# A nanobody against a DUF930 protein, side chain by side chain

Our target is a DUF930 domain-containing protein from Pseudomonadota: MSRRFMMAVGLGFLLAPAASAAPLEDTLAKMSPEFRAHQVCILRGLTAVRQEPALRKADRMKTSIFRPAVVEGTKLTASGGAVRAAGHWYALSFTCDLSGDWKKATSFSFVLGREIPQGDWERLGLWR

Our starting binder is this nanobody: EVQLVESGGGLVQAGGSLRLSCVASGITLSDDFLAWYRQPPGNERDWVATIYDDIKKYADSVKGRFTVSRDNAKNTLYLQMNSLEPEDTATYYCWDIYDNIWGQGTLVTVSS

Predicted structure:
């Protein structure tokens, strides 16, 4: 009779509960089309801007800090947006194209601007 | 490191109330995009409520009974649950959508 000792390191690693596209799409579907366009573009934009070294830790984005973003058809243009990375806010201009069903961003391009001084954050609706 | 911790779950009789809390660390929740989801036993996760800025949205099954809110000074998201029904039994999760981070969940059991 053979005895095998088997120690599986089974730290029950709790995957975030099925963080699939379904919860996100369901949440976004409950929003007005224009508001949804903003959120879809923000989510795509956070991934896209991390290609810049200064924005590697980007974690928040706003479309309309200095002026309202414009949605025309399936294109969102934000000439007065902002992005937060590592506790700092930067001005950000961007263009985001959306799929016909508005569930996805199909392209995202941006121009990184200057850091926004912390003294301006409250007035602009930004936070630490 | 961003972390979300839910609390306030427990056993409650039908018709009762509970308030759930979700405390964030590693991030400030001010004008964040946040949601409550719940997973009934043996079922898929269901959307409950969403808050972004001052905009609040609710699933039809909880409208008028549940209220989502946040307290920025305490860095906490709340779900006030009133007139609880046995079908509200689930593990409740808060979700930071931008970071794609979920809390560990808090169990709510509503007995008839």

We number each chain sequentially, without an antibody numbering scheme. The target offers a largely hydrophobic helical face, running from Pro23 through Phe35 and Gln39 to Leu43. Beside it lie a charged strand, bearing Asp59, Arg60 and Lys62, and a loop carrying Trp127. The nanobody meets this surface with all three CDR loops and part of its framework.

All the structures here are predictions, and every change in binding is a computer model's judgement of them, with nothing measured. We compare each mutant with the parent sequence, the best design up to that point.

## CDR3 and its neighbouring loops

We begin with tyrosine in place of the binder's Ser30 and arginine in place of Tyr98. Predicted affinity falls sharply. The mutant has no reliable pose, so we reason from the parent. There, Ser30 only grazes the target's Trp127, while Tyr98 hydrogen-bonds to the target's Gln39 and lies against Ile42, Leu43 and Arg60. Arginine would bring positive charge to those leucine and isoleucine side chains and to another arginine, though either mutation could be responsible.

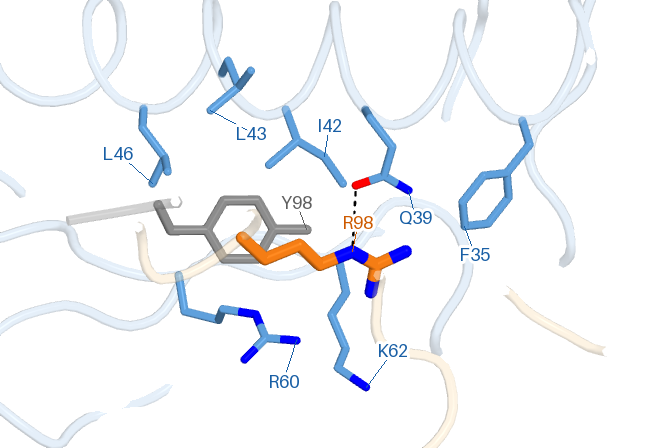
Arginine in place of Tyr98 near the target's Gln39, Leu43 and Arg60, with the old side chain gray, the new one orange and target residues blue. Each close-up shows one of several predicted models, with close polar atoms joined by dashes; a bond that most other predictions lack is treated as absent in the text.

Now put tryptophan in place of Thr28 and phenylalanine in place of Ser30, both in CDR1. This is a poorer predicted binder. The original small residues sit by the target's Trp127, and threonine rests against it. Two large rings may crowd that spot, but the mutant's placement is too uncertain to tell.

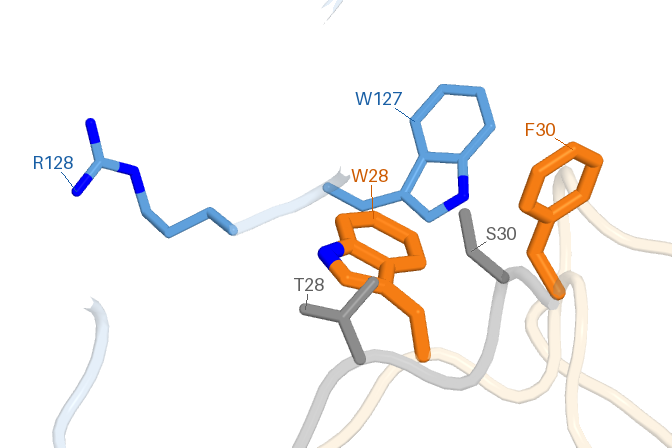
Tryptophan and phenylalanine in place of Thr28 and Ser30, with the target's Trp127 and Arg128.

Asparagine in place of Asp53, in CDR2, gives a predicted loss. The aspartate has no lasting contact with the target, and the mutant has no dependable pose, so contacts don't explain this. The mutation removes a negative charge, which might matter at a distance.

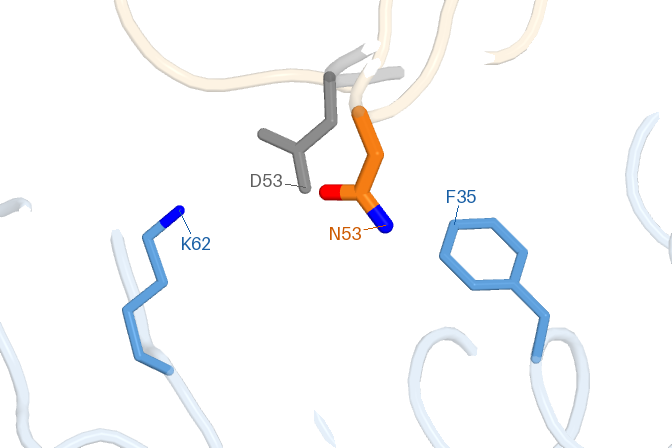
Asparagine in place of Asp53, with the target's Phe35 and Lys62.

In CDR3, take glycine in place of Asp96, arginine in place of Ile97 and aspartate in place of Asn100. The predicted loss is large, and the model cannot settle on a pose. Glycine cannot keep Asp96's salt bridge to the target's Arg60, and arginine puts a charge where Ile97 brushes the target's Leu24, Thr27 and Leu43. Asn100 has no steady partner to lose.

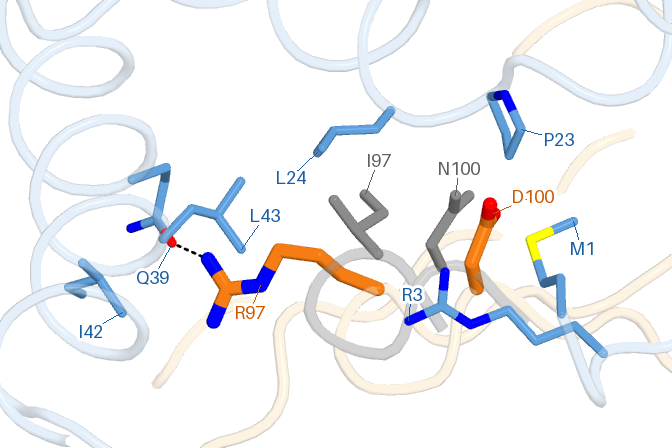
Arginine and aspartate in place of Ile97 and Asn100, with target residues including Pro23, Leu24 and Leu43.

With lysine in place of Thr28, asparagine in place of Phe33 and glutamate in place of Tyr98, we get a much poorer predicted binder. Again the pose is uncertain. In the parent, Phe33 covers the target's Thr27, Leu28, Met31 and Gln39. Trading both it and Tyr98 for polar residues probably leaves the helical face poorly covered, while Thr28's contact with Trp127 is also at stake.

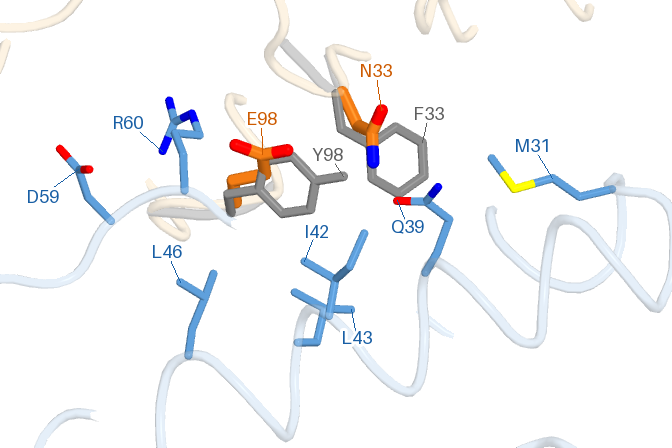
Glutamate and asparagine in place of Tyr98 and Phe33, laid onto the parent's pose, with the target's Met31, Gln39 and Leu43.

Next comes leucine in place of both Tyr98 and Asp99. Predicted affinity drops steeply, leaving no trustworthy pose. Leucine at 98 is hydrophobic but cannot hydrogen-bond to the target's Gln39. Asp99 has mixed surroundings, forming a salt bridge with the target's Arg60 while sitting near its like-charged Asp59. This pair cannot tell us which mutation costs more.

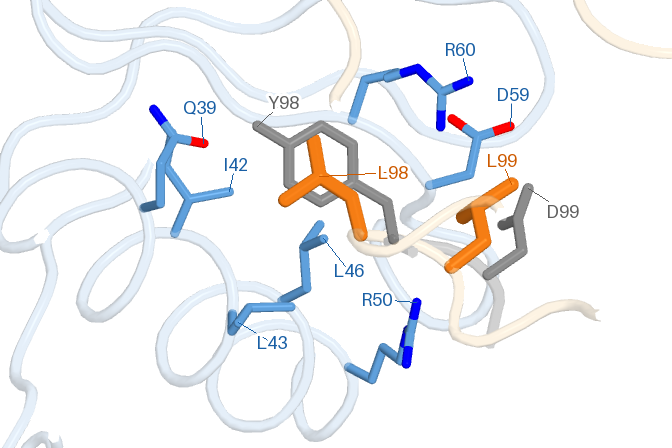
Leucines in place of Tyr98 and Asp99, with the target's Gln39, Leu43, Asp59 and Arg60.

What about phenylalanine in place of Tyr98, alone? It brings a large predicted loss. The ring stays and only the hydroxyl goes, yet the model can no longer place the nanobody with confidence. We can infer that the hydrogen bond to the target's Gln39 matters. Tyrosine offers that bond and a flat packing surface together, as arginine, glutamate, leucine and phenylalanine do not. Our starting design remains the parent sequence.

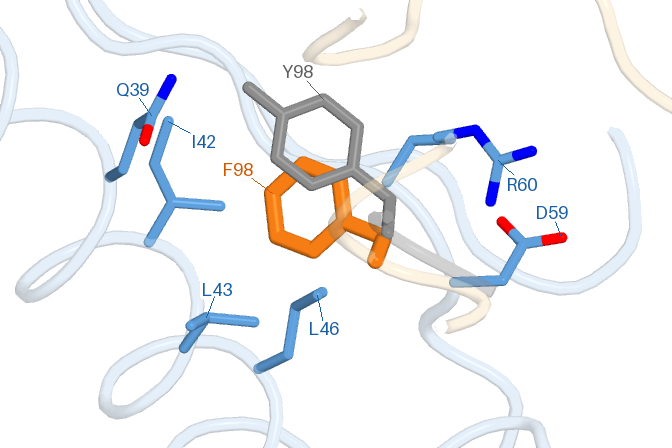
Phenylalanine in place of Tyr98, with the target's Gln39, Ile42, Leu43 and Leu46.

## Around the target's Asp59 and Arg60

Consider serine in place of Asp32, in CDR1, with leucine in place of Asp99. Predicted affinity rises, and both mutations enter the parent sequence. Two salt bridges to the target's Arg60 go, but Ser32 hydrogen-bonds to that arginine and lies against it. Leu99 rests on the target's Asp59, plausibly relieving the repulsion between aspartates.

CDR1 also changes partners. Its Ile27 reaches Asp59, and Thr28 leaves Trp127 to hydrogen-bond with the target's Arg84 and, through the backbone, Arg60. Since Leu99 is acceptable here, the earlier double-leucine loss probably came from position 98.

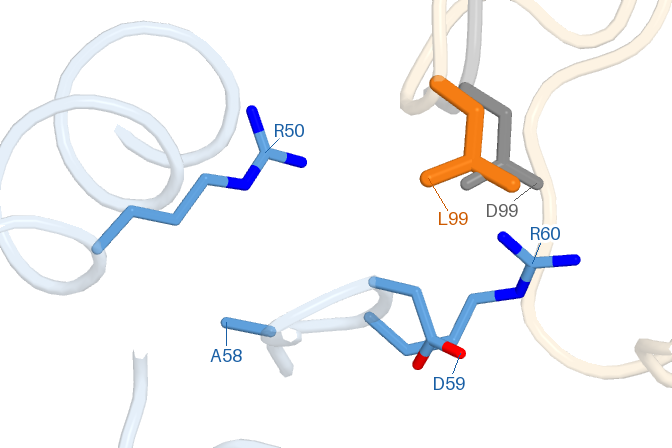
Leucine in place of Asp99, with the target's Arg50, Asp59 and Arg60.

Histidine in place of Ser30, together with leucine in place of Ile97, makes a poorer predicted binder. Locally, both look reasonable: His30 hydrogen-bonds to the target's Trp127, and Leu97 fits against the target's Leu24 and Leu43. But the binder's positions 28 and 30 lose their backbone hydrogen bonds to Arg60, and Tyr98 loses Leu43. The new contacts may come at the expense of more useful ones.

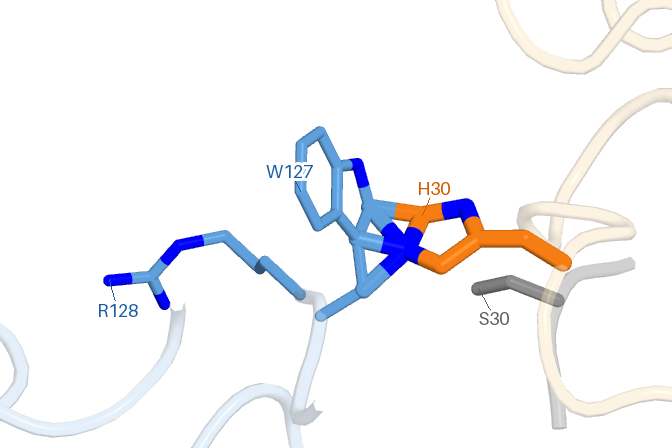
Histidine in place of Ser30, with the target's Trp127 and Arg128.

Now we have tyrosine in place of Leu29, tryptophan in place of Ser32 and tyrosine in place of Asn100. The result is a predicted loss. Tyr100 finds the target's Leu24, but Tyr29, like the leucine, hardly reaches the target, and Trp32 holds no steady contact. The hydrogen bonds from binder positions 28, 30 and 32 to Arg60 disappear, suggesting that the added bulk unsettles CDR1.

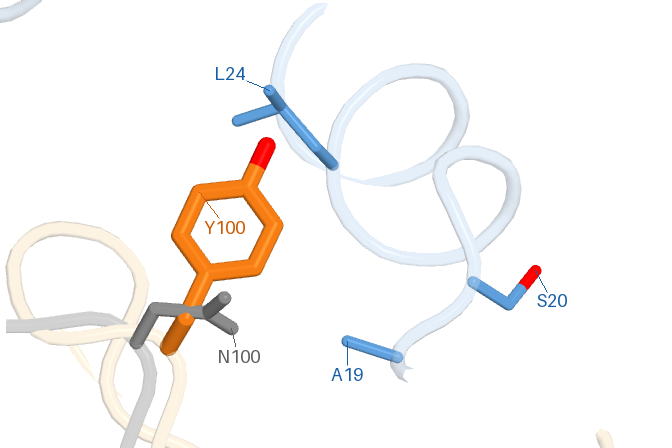
Tyrosine in place of Asn100, with the target's Ala19, Ser20 and Leu24.

## CDR1 and CDR2 near the target's Lys62

Leucine in place of Phe33 and glutamate in place of Asp53 yield a better predicted binder, and we carry both forward. Leu33 keeps the ring's contacts with the target's Met31 and Gln39. Glu53, one carbon longer than aspartate, reaches a salt bridge with the target's Lys62, and the binder's Asn72 now meets Trp127. A negative charge near that lysine would also fit the earlier loss with asparagine, though we cannot separate the two mutations here.

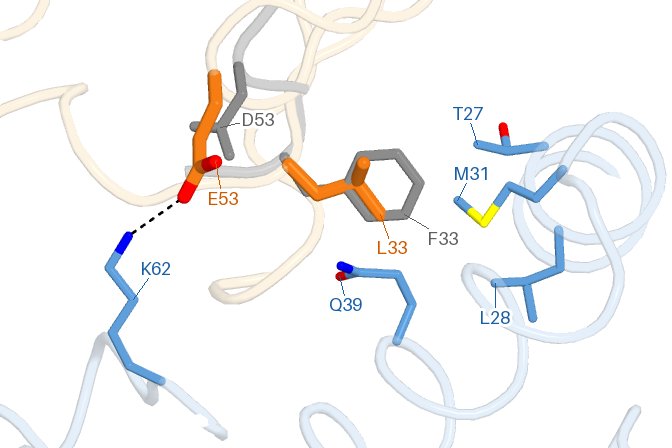
Leucine and glutamate in place of Phe33 and Asp53, with the target's Met31, Gln39 and Lys62.

With tyrosine in place of Ser30, glutamate in place of Asp31 and methionine in place of Leu33, predicted affinity falls a long way. Tyr30 keeps serine's contacts, and Met33 adds the target's Phe35. Glu31 retains the salt bridge to Lys62 but gives up aspartate's packing against the target's Arg60 and Trp89. The pose shifts, and the binder's Thr28 loses the target's Arg84 and Arg128. Perhaps the larger side chains cannot fit without moving the loop.

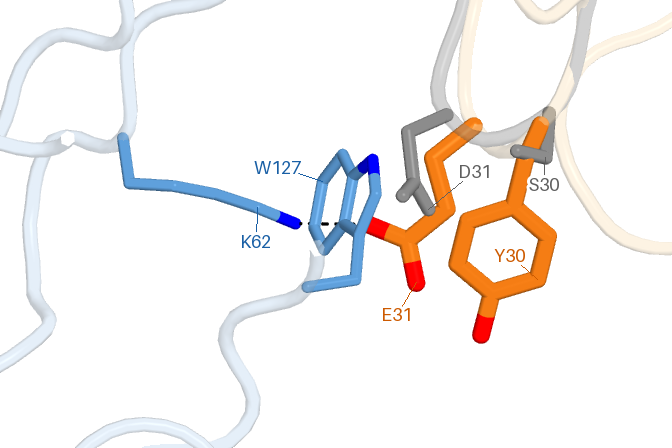
Glutamate and tyrosine in place of Asp31 and Ser30, with the parent laid onto the new pose, beside the target's Lys62 and Trp127.

Arginine in place of Ser32 is a predicted loss. Where serine rests on the target's Arg60, arginine hydrogen-bonds to the backbone of Asp59, and the pose moves. The binder's Asp31 gains a salt bridge to Arg60, but Ile27 loses Asp59 and Thr28 loses its bonds to Arg60 and Arg84. Taken with the tryptophan mutant, this suggests that position 32 suits a small residue.

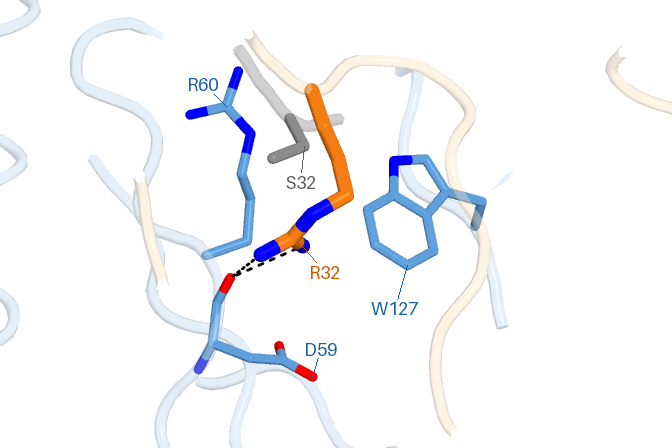
Arginine in place of Ser32, with the target's Asp59, Arg60 and Trp127.

Take isoleucine in place of Asp31, glycine in place of Tyr52 and glutamine in place of Ile55. This mutant is a far poorer predicted binder. Ile31 still touches the target's Arg60 and Trp89, but loses the links to Lys62 and Trp127. Gln55 stays on the target's Phe35 and hydrogen-bonds to the target's Ser32, whereas Gly52 scarcely reaches Phe35. The pose shifts too. Removing tyrosine's ring from that hydrophobic patch is a plausible cost, though not an isolated one.

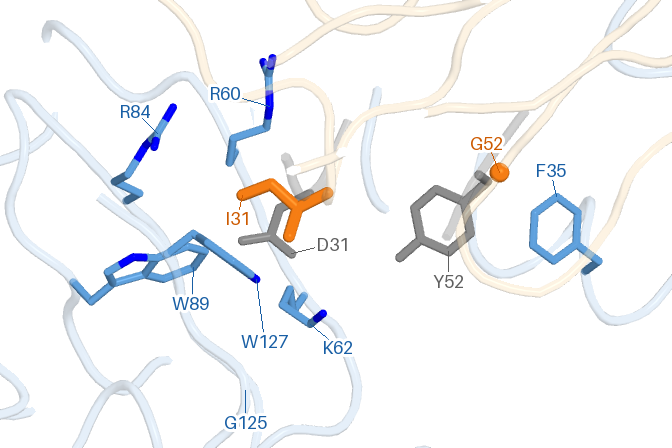
Isoleucine and glycine in place of Asp31 and Tyr52, with the target's Phe35, Arg60, Lys62 and Trp89.

## The helical face and its rim

Phenylalanine in place of Lys57, in CDR2, gives a predicted gain and joins the parent sequence. The lysine only skims the target's Lys30, a like charge. The ring instead settles against Lys30, Met31 and Phe35, so it probably both removes repulsion and buries hydrophobic surface. The binder's Asp60 also forms a salt bridge with Lys30, and Thr50 meets the target's Thr27, although Trp102 loses the target's Pro23.

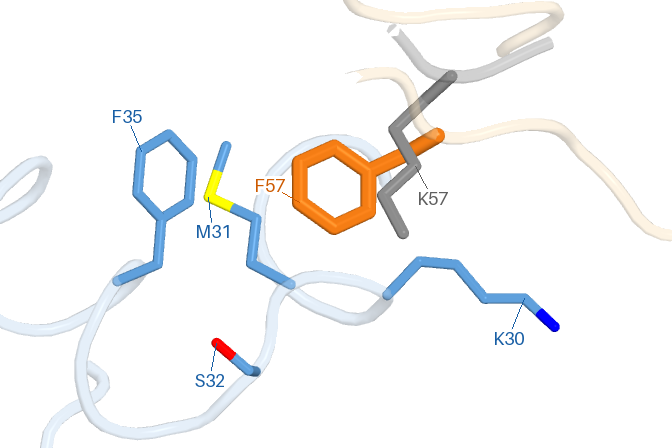
Phenylalanine in place of Lys57, with the target's Lys30, Met31 and Phe35.

With valine in place of Ile97, predicted affinity rises, so valine stays. Isoleucine touches the target's Thr27 and Leu43, and valine keeps only Leu43. The binder's Thr50 gains a hydrogen bond to Thr27's backbone, while Leu33 loses the target's Met31 and Gln39. A smaller residue may let the surfaces settle differently, but the contacts give no clear explanation.

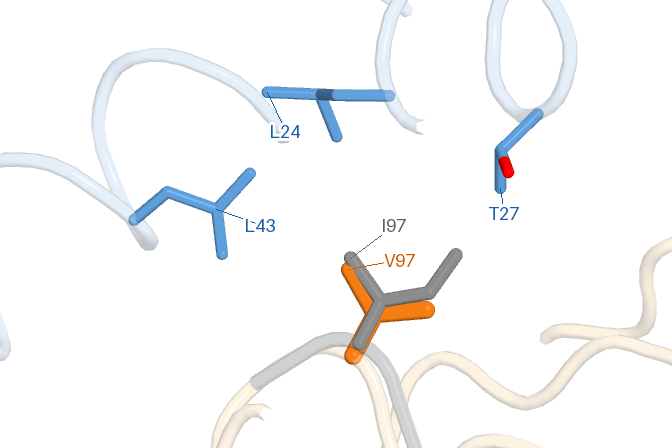
Valine in place of Ile97, with the target's Leu24, Thr27 and Leu43.

Back in CDR1, put methionine in place of Thr28, aspartate in place of Ser30 and glycine in place of Asp31. We get a better predicted binder and keep all three. Much is surrendered: Thr28's bonds to the target's Arg84 and Arg128, Ser32's hold on Arg60, and the salt bridges from Asp31 and Glu53 to Lys62.

However, Gly31 now joins positions 28 and 30 in making backbone hydrogen bonds to Arg60, and the binder's Tyr52 and Glu53 take up contact with Trp127. Glycine's flexibility may help the loop wrap the arginine, with Asp30 supplying a complementary charge, but no mutation is tested alone.

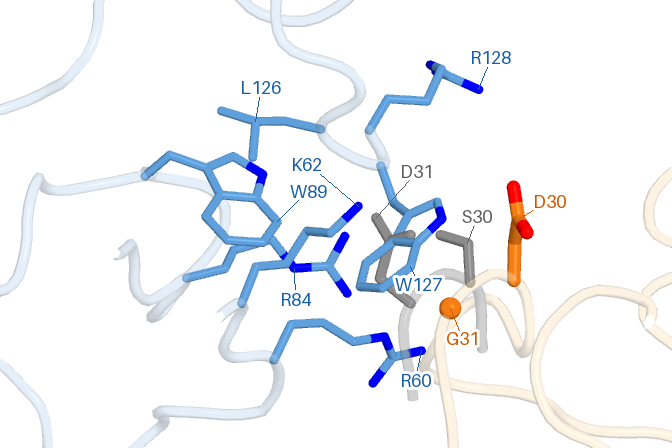
Glycine and aspartate in place of Asp31 and Ser30, with the target's Arg60, Lys62, Arg84 and Trp127.

## The whole interface

That mutant is our best design, a much better predicted binder than the start, with a confidently modelled interface. Its sequence is: EVQLVESGGGLVQAGGSLRLSCVASGIMLDGSLLAWYRQPPGNERDWVATIYEDIKFYADSVKGRFTVSRDNAKNTLYLQMNSLEPEDTATYYCWDVYLNIWGQGTLVTVSS

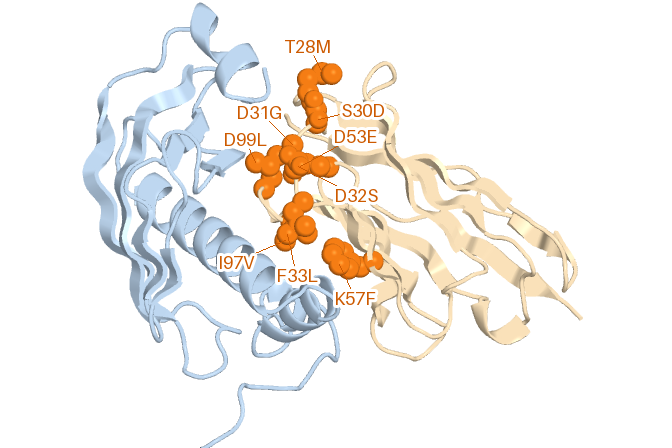
The final complex, with the target pale blue, the binder pale orange and the side chains that differ from the start as orange spheres.

So what does this target want? The predictions favor tyrosine at binder position 98, hydrogen-bonding to the target's Gln39 while covering Ile42, Leu43 and Leu46, with a compact valine at 97. They favor hydrophobic residues around the target's Phe35, supplied by the binder's Tyr52, Ile55 and Phe57. The binder's Tyr37, Trp47, Thr50 and Trp95 hold the stretch from the target's Pro23 to Lys30, and its Asp60 pairs with that lysine, although these positions were never varied.

On the charged strand, the predictions favor a CDR1 whose backbone bonds to the target's Arg60, with small residues at 30 to 32, and an uncharged leucine at 99 beside the target's Asp59. Glu53 keeps an acid in CDR2, though its salt bridge proves dispensable. They argue against replacing Tyr98, against bulky residues at 30 and 32, and against putting lysine at 57, next to the target's Lys30.